Designing a minibinder against RimI

The target is the ribosomal protein S18 acetylase RimI from Bacillales.

Target sequence: MRIERITYDTIPSVVKLFDAYRQFYKQPGDKKAAEEFLMERITKGESVIFAAYEDEQPAGFVQLYPTFSSVAMQKMYILNDLFVAENFRKSGVGRKLMETIFAFCKEDKARSVILETAADNYSAQRLYEQLGMKLDGVKHYEMNFES

Starting binder: GSKFKKYVQTEKGRLKAAHAFYLIKLILAKGEKITPEQKKKLMKLLGLEDEEDFDLFVEAIKKYPGLKFYDFADKFVKLLEEAYQ

This is the structural model for those sequences.
Amino acid sequence: MRIERITYDTIPSVVKLFDAYRQFYKQPGDKKAAEEFLMERITKGESVIFAAYEDEQPAGFVQLYPTFSSVAMQKMYILNDLFVAENFRKSGVGRKLMETIFAFCKEDKARSVILETAADNYSAQRLYEQLGMKLDGVKHYEMNFES
Amino acid sequence: GSKFKKYVQTEKGRLKAAHAFYLIKLILAKGEKITPEQKKKLMKLLGLEDEEDFDLFVEAIKKYPGLKFYDFADKFVKLLEEAYQ
């Protein structure tokens, strides 16, 4: 297993995974739009992406969005996406990707990484807890501006 | 005009041109001007050899700020074709 940080010239290697990830969440497939979205995020420094490869095939990816803690006056990251292709599940890809972004966050001197997960996504919750993440006590509110 | 169209039809040209497009948007969003050093690097990414074509590219970004790269590239190809008629 090999893990690399994605740059603008290596985005094509993860477009299929990102498009599949979106389709898992009931969005229509659109690899052209996926590529455009990822190109903008990476070029503008608005995300950090790591991809895992098995036998040079993209097996999974993780995407971080940079943010801040105002109280700490420190950089933080939101882990927004973690996806492992079905053929590579239960092979440790998700764990390796998480370990990679923890090392990245430490090297980048981030205060923390936070994430949201569905209440019924028990396998993801188990992984996060095994890695030492802790459930926080905050409530999240959303105002939707799209009809 | 046709050189840029062919350039962005390749994978490498597309990726380089999209990268330059978003770099330019980032510079302009900060209210900054493109330095001569940046211009040279951006022209190389875009596969543009003519400074007037680069200036047209930047002006088109300002005129059509809502376009994403693929739609923008199609618009820019048409602007180049019109400029050379």

All structures and outcomes here are computed predictions, and none has been measured in an experiment.

1. The first design mutates the binder from A to E at position 29 and K to N at position 30, two helix 2 sites without steady target contact. Predicted binding is improved, and this design becomes the incumbent. E29 forms a salt bridge with target K44, and binder L15 gains contact with target M39. N30 stays free, so the new charge pair is the likelier cause.

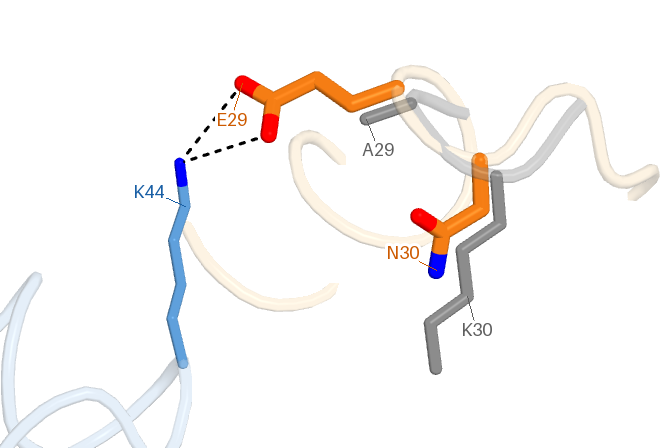
A to E at 29 and K to N at 30 are shown with target K44, with old side chains gray, new ones orange and target residues blue. Dashes in these pictures mark polar contacts in a single prediction; a bond that most other predictions lack is treated as absent in the text.

2. Next come E to F at position 11 and H to N at position 19. E11 rests against target P12, while H19 lies against target Y8 and T43 and hydrogen-bonds to the latter. The design falls far behind in the prediction. No reliable pose emerges, so loss of the histidine's contacts is only a plausible explanation.

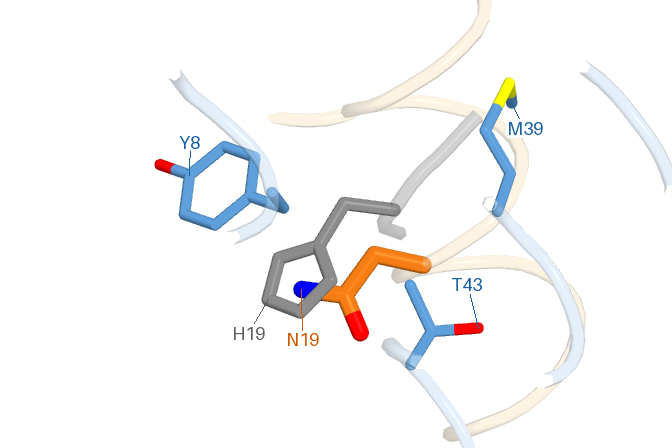
H to N at 19 is shown with target Y8, M39 and T43.

3. This design pairs E to D at position 11, next to target P12, with K to I at position 25, where the lysine grazes target K44. It underperforms in silico. The shorter D11 loses P12, which may contribute, while I25 still only brushes K44.

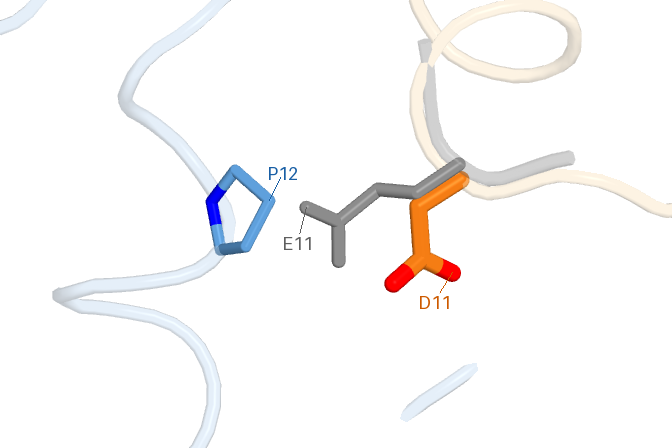
E to D at 11 is shown with target P12.

4. The mutations are Y to G at position 22, K to Q at position 25 and L to R at position 26. Y22 covers target M39, E40 and T43, while K25 grazes target K44 and L26 leans on it. Predicted binding is sharply reduced. Q25 hydrogen-bonds to K44 and R26 retains contact, but G22 hardly reaches T43 and K44. Glycine probably costs both packing surface and helix stability.

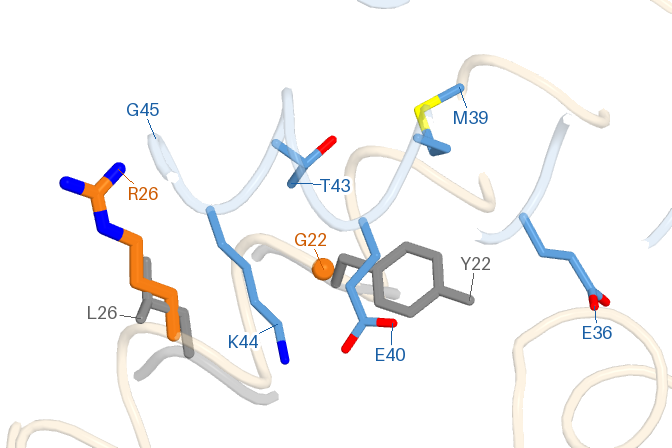
Y to G at 22 and L to R at 26 appear with target M39, E40, T43 and K44.

5. Here Q to E at position 9, which has no steady contact, accompanies H to R at position 19, against target Y8 and T43. The pair is predicted to be strongly deleterious. R19 keeps Y8 but loses both packing and hydrogen bonding with T43, suggesting that a long, flexible side chain cannot stand in for the compact ring.

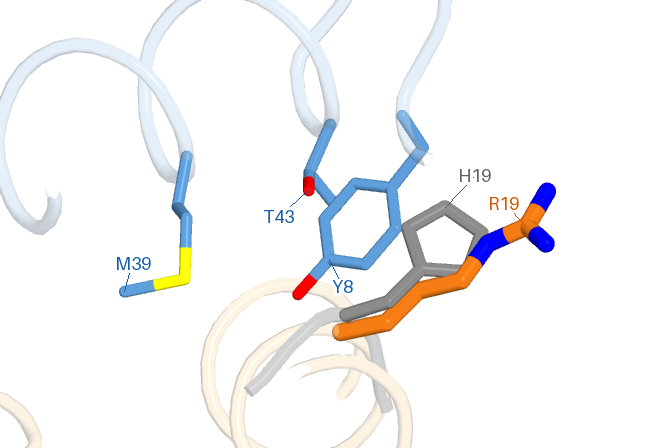
H to R at 19 is shown with target Y8, M39 and T43.

6. This design combines R to N at position 14, A to Y at position 18 and Y to Q at position 70. R14 forms a salt bridge with target E35, and A18 touches target M39. From helix 5, Y70 lies against target K32 and E36 and hydrogen-bonds to E35 and, through its backbone, E36. The design underperforms badly in silico. With no trustworthy pose, lost contacts and crowding at 18 both remain possible causes.

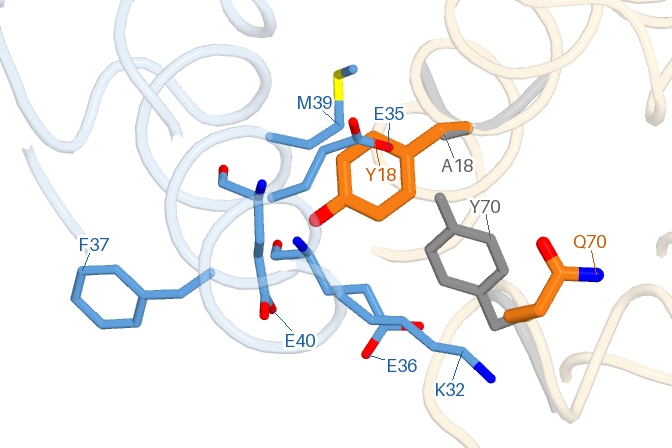
Y to Q at 70 and A to Y at 18 are laid onto the earlier pose beside target K32, E35, E36 and M39.

7. K to E at position 25 and L to K at position 26 alter the residues that graze and press against target K44, respectively. Predicted binding is essentially unchanged, and the incumbent stays. E25 forms a salt bridge with K44 but sits near the like-charged target E40, while K26 contacts K44 and hydrogen-bonds to its backbone. Binder Y22 also gains K44, but binder E11 loses target P12, and binder L15 and A18 lose target M39. Gains and losses appear to cancel.

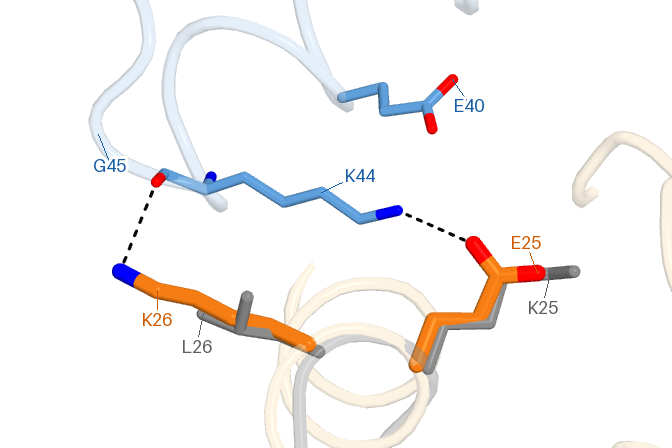
K to E at 25 and L to K at 26 appear with target E40, K44 and G45.

8. Y to M at position 22 replaces the ring over target M39, E40 and T43, and K to Y at position 68 replaces a loop residue skimming target E36. The prediction puts this design far behind. Y68 settles against E36, while M22 keeps E40 and T43 but loses M39. The tyrosine's breadth at 22 seems hard to replace.

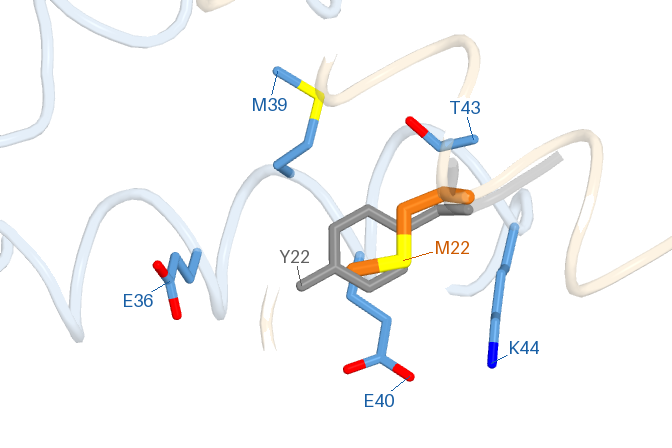
Y to M at 22 is shown with target M39, E40 and T43.

9. Now H to V at position 19, facing target Y8 and T43, joins K to W at position 25, lightly touching target K44. Predicted binding is greatly reduced. The binder cannot be placed reliably. Valine's side chain cannot hydrogen-bond to T43, which may matter, though the bulky tryptophan could also contribute.

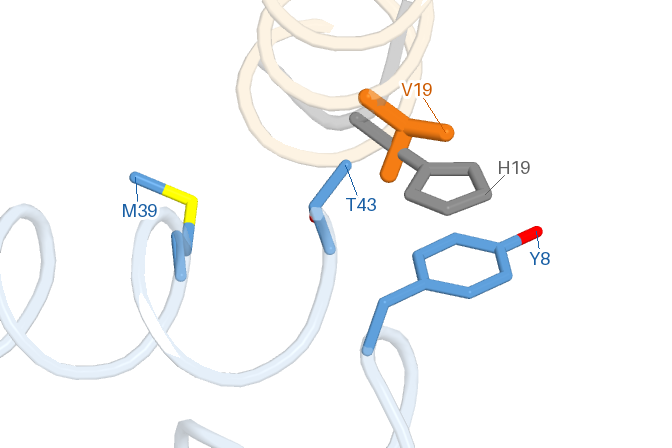
H to V at 19 is shown with target Y8, M39 and T43.

10. S to E at position 2, which lacks steady contact, comes with E to K at position 11, against target P12. The combination is predicted to be deleterious. K11 still meets P12, and binder A18 loses target M39, but these contacts do not clearly explain the decline.

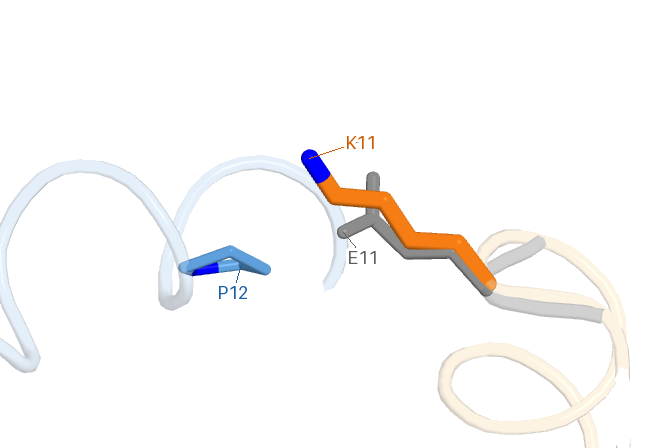
E to K at 11 is shown with target P12.

11. E to R at position 11 and A to L at position 18 change residues touching target P12 and M39, respectively. Together they are predicted to be neutral, and neither is kept. R11 only skims P12, while L18 spans target E35, E36 and M39. Binder Y22 trades M39 for packing and a hydrogen bond with E36. Binder F69 gains a backbone hydrogen bond to E36 as binder Y70 loses its hold on that residue. This rearrangement may offset the leucine's added surface.

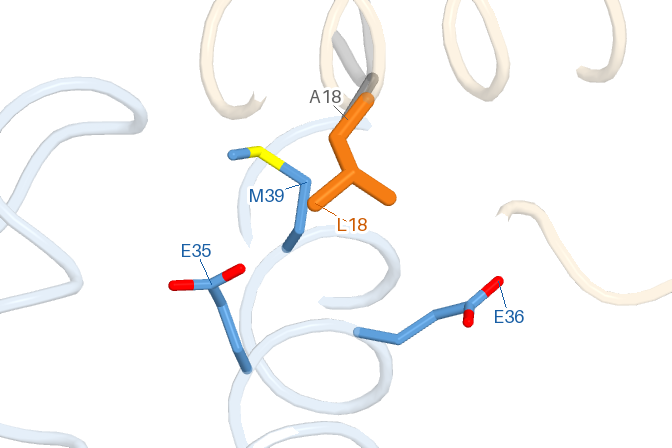
A to L at 18 is shown with target E35, E36 and M39.

12. This design has E to Y at position 11, beside target P12, and H to V at position 19, beside target Y8 and T43. It underperforms severely in silico and yields no dependable pose. Replacing H19 has now gone poorly with varied partner mutations, pointing to the histidine as the common cause.

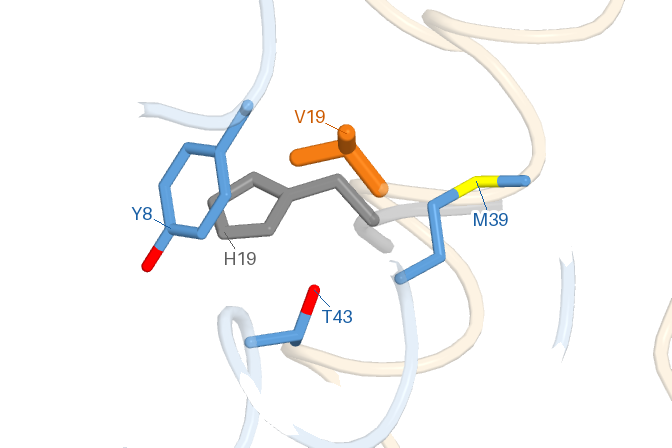
H to V at 19 appears with target Y8, M39 and T43.

13. The mutations are L to Y at position 15 and Y to R at position 22. L15 nestles among target D9, P12 and M39, and Y22 covers target M39, E40 and T43. Predicted binding is steeply reduced. The pose is too uncertain to read, but tyrosine may crowd the leucine's site, and arginine may poorly replace an aromatic face.

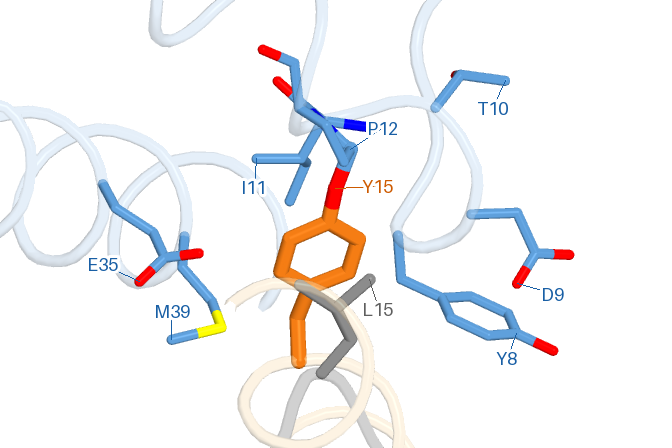
L to Y at 15 is shown with target D9, P12 and M39.

14. Next are L to E at position 23, K to Q at position 25 and E to D at position 52. L23 contacts target T43, K25 grazes target K44, and E52 in helix 4 has no steady partner. The design comes out ahead in the prediction and replaces design 1 as the incumbent. Q25 hydrogen-bonds to K44, which binder Y22 now also reaches, while E23 barely meets T43 and D52 remains free. Exchanging a positive charge near K44 for a neutral acceptor plausibly helps. In design 4, losing Y22 may have masked that benefit.

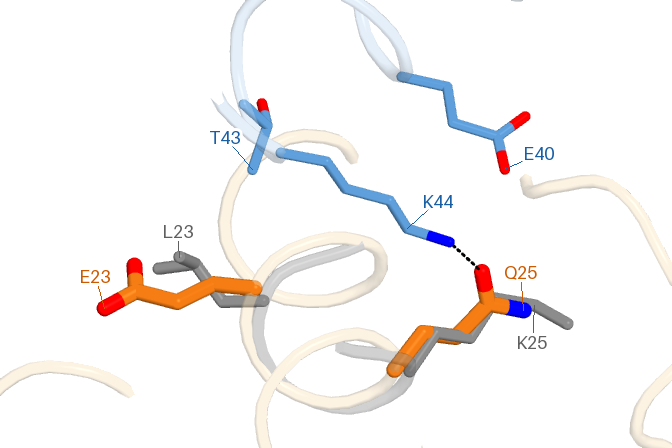
K to Q at 25 and L to E at 23 appear with target E40, T43 and K44.

15. A to M at position 18 and L to H at position 26 change residues resting on target M39 and K44, respectively. Predicted binding is improved, and both mutations pass into the incumbent. M18 extends across target E35, E36 and M39, while H26 keeps the K44 contact. Flexible methionine may fill this space without displacing neighboring contacts as leucine appeared to, although H26 could share the credit.

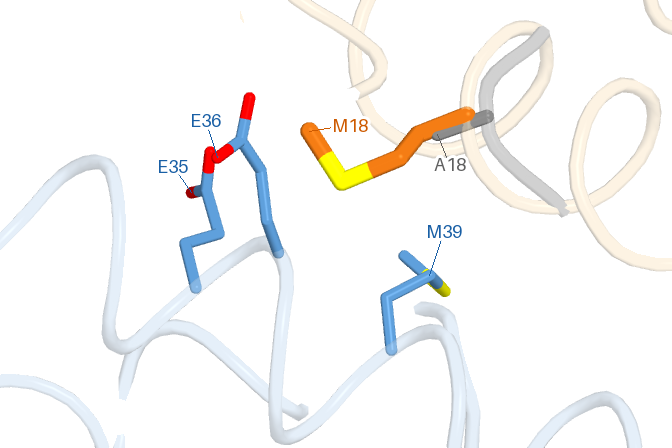
A to M at 18 is shown with target E35, E36 and M39.

16. Q to E at position 25 and H to D at position 26 replace a hydrogen-bonding partner and a packing partner of target K44. The design comes out behind in the prediction. E25 forms a salt bridge with K44 and D26 stays against it, but E25 again lies near target E40. Repulsion may outweigh the bridge here, whereas design 7 had a compensating lysine at 26 and no acid at 23.

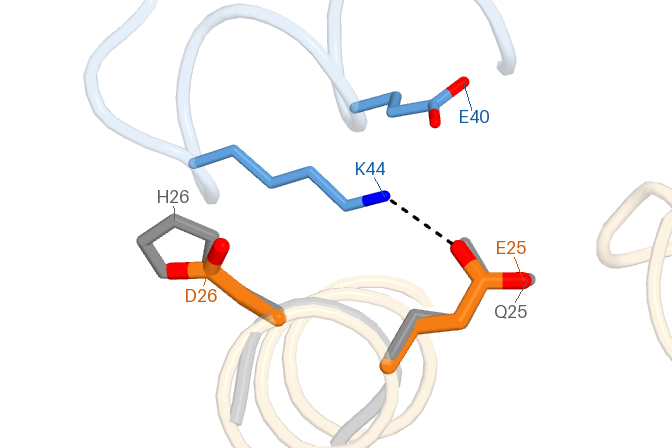
Q to E at 25 and H to D at 26 appear with target E40 and K44.

Design 15 is the best overall, with a confidently modelled interface and predicted binding far above the start. It carries the mutations of designs 1, 14 and 15.

Final binder: GSKFKKYVQTEKGRLKAMHAFYEIQHILENGEKITPEQKKKLMKLLGLEDEDDFDLFVEAIKKYPGLKFYDFADKFVKLLEEAYQ

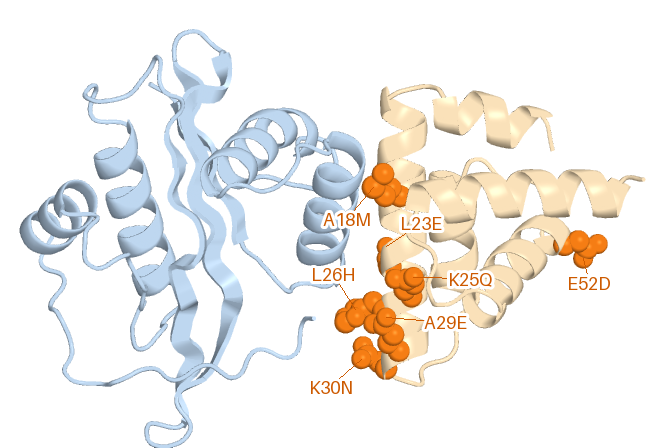
The final complex shows the target in pale blue, the binder in pale orange and side chains that differ from the start as orange spheres.

The predictions favor a binder whose helix 2 carries most of the interface. They favor leucine at 15 against target D9, P12 and M39, and a flexible hydrophobic residue at 18 across target E35, E36 and M39. Histidine at 19 suits target Y8 and T43, and tyrosine at 22 spans target M39, E40, T43 and K44. Binder R14 pairs with target E35, while F69 and Y70 of binder helix 5 hold target E36, with Y70 also reaching K32 and E35.

Around target K44, the favored arrangement is a neutral hydrogen-bonding residue at 25, a packing residue such as histidine at 26, and an acid at 29. The predictions argue against replacing binder H19 or Y22, or placing acids at both 25 and 26, and no design mutated at 11 comes out ahead. Large aromatics at 15 or 18 also look risky. Because every design changes several residues together, each of these preferences remains an inference.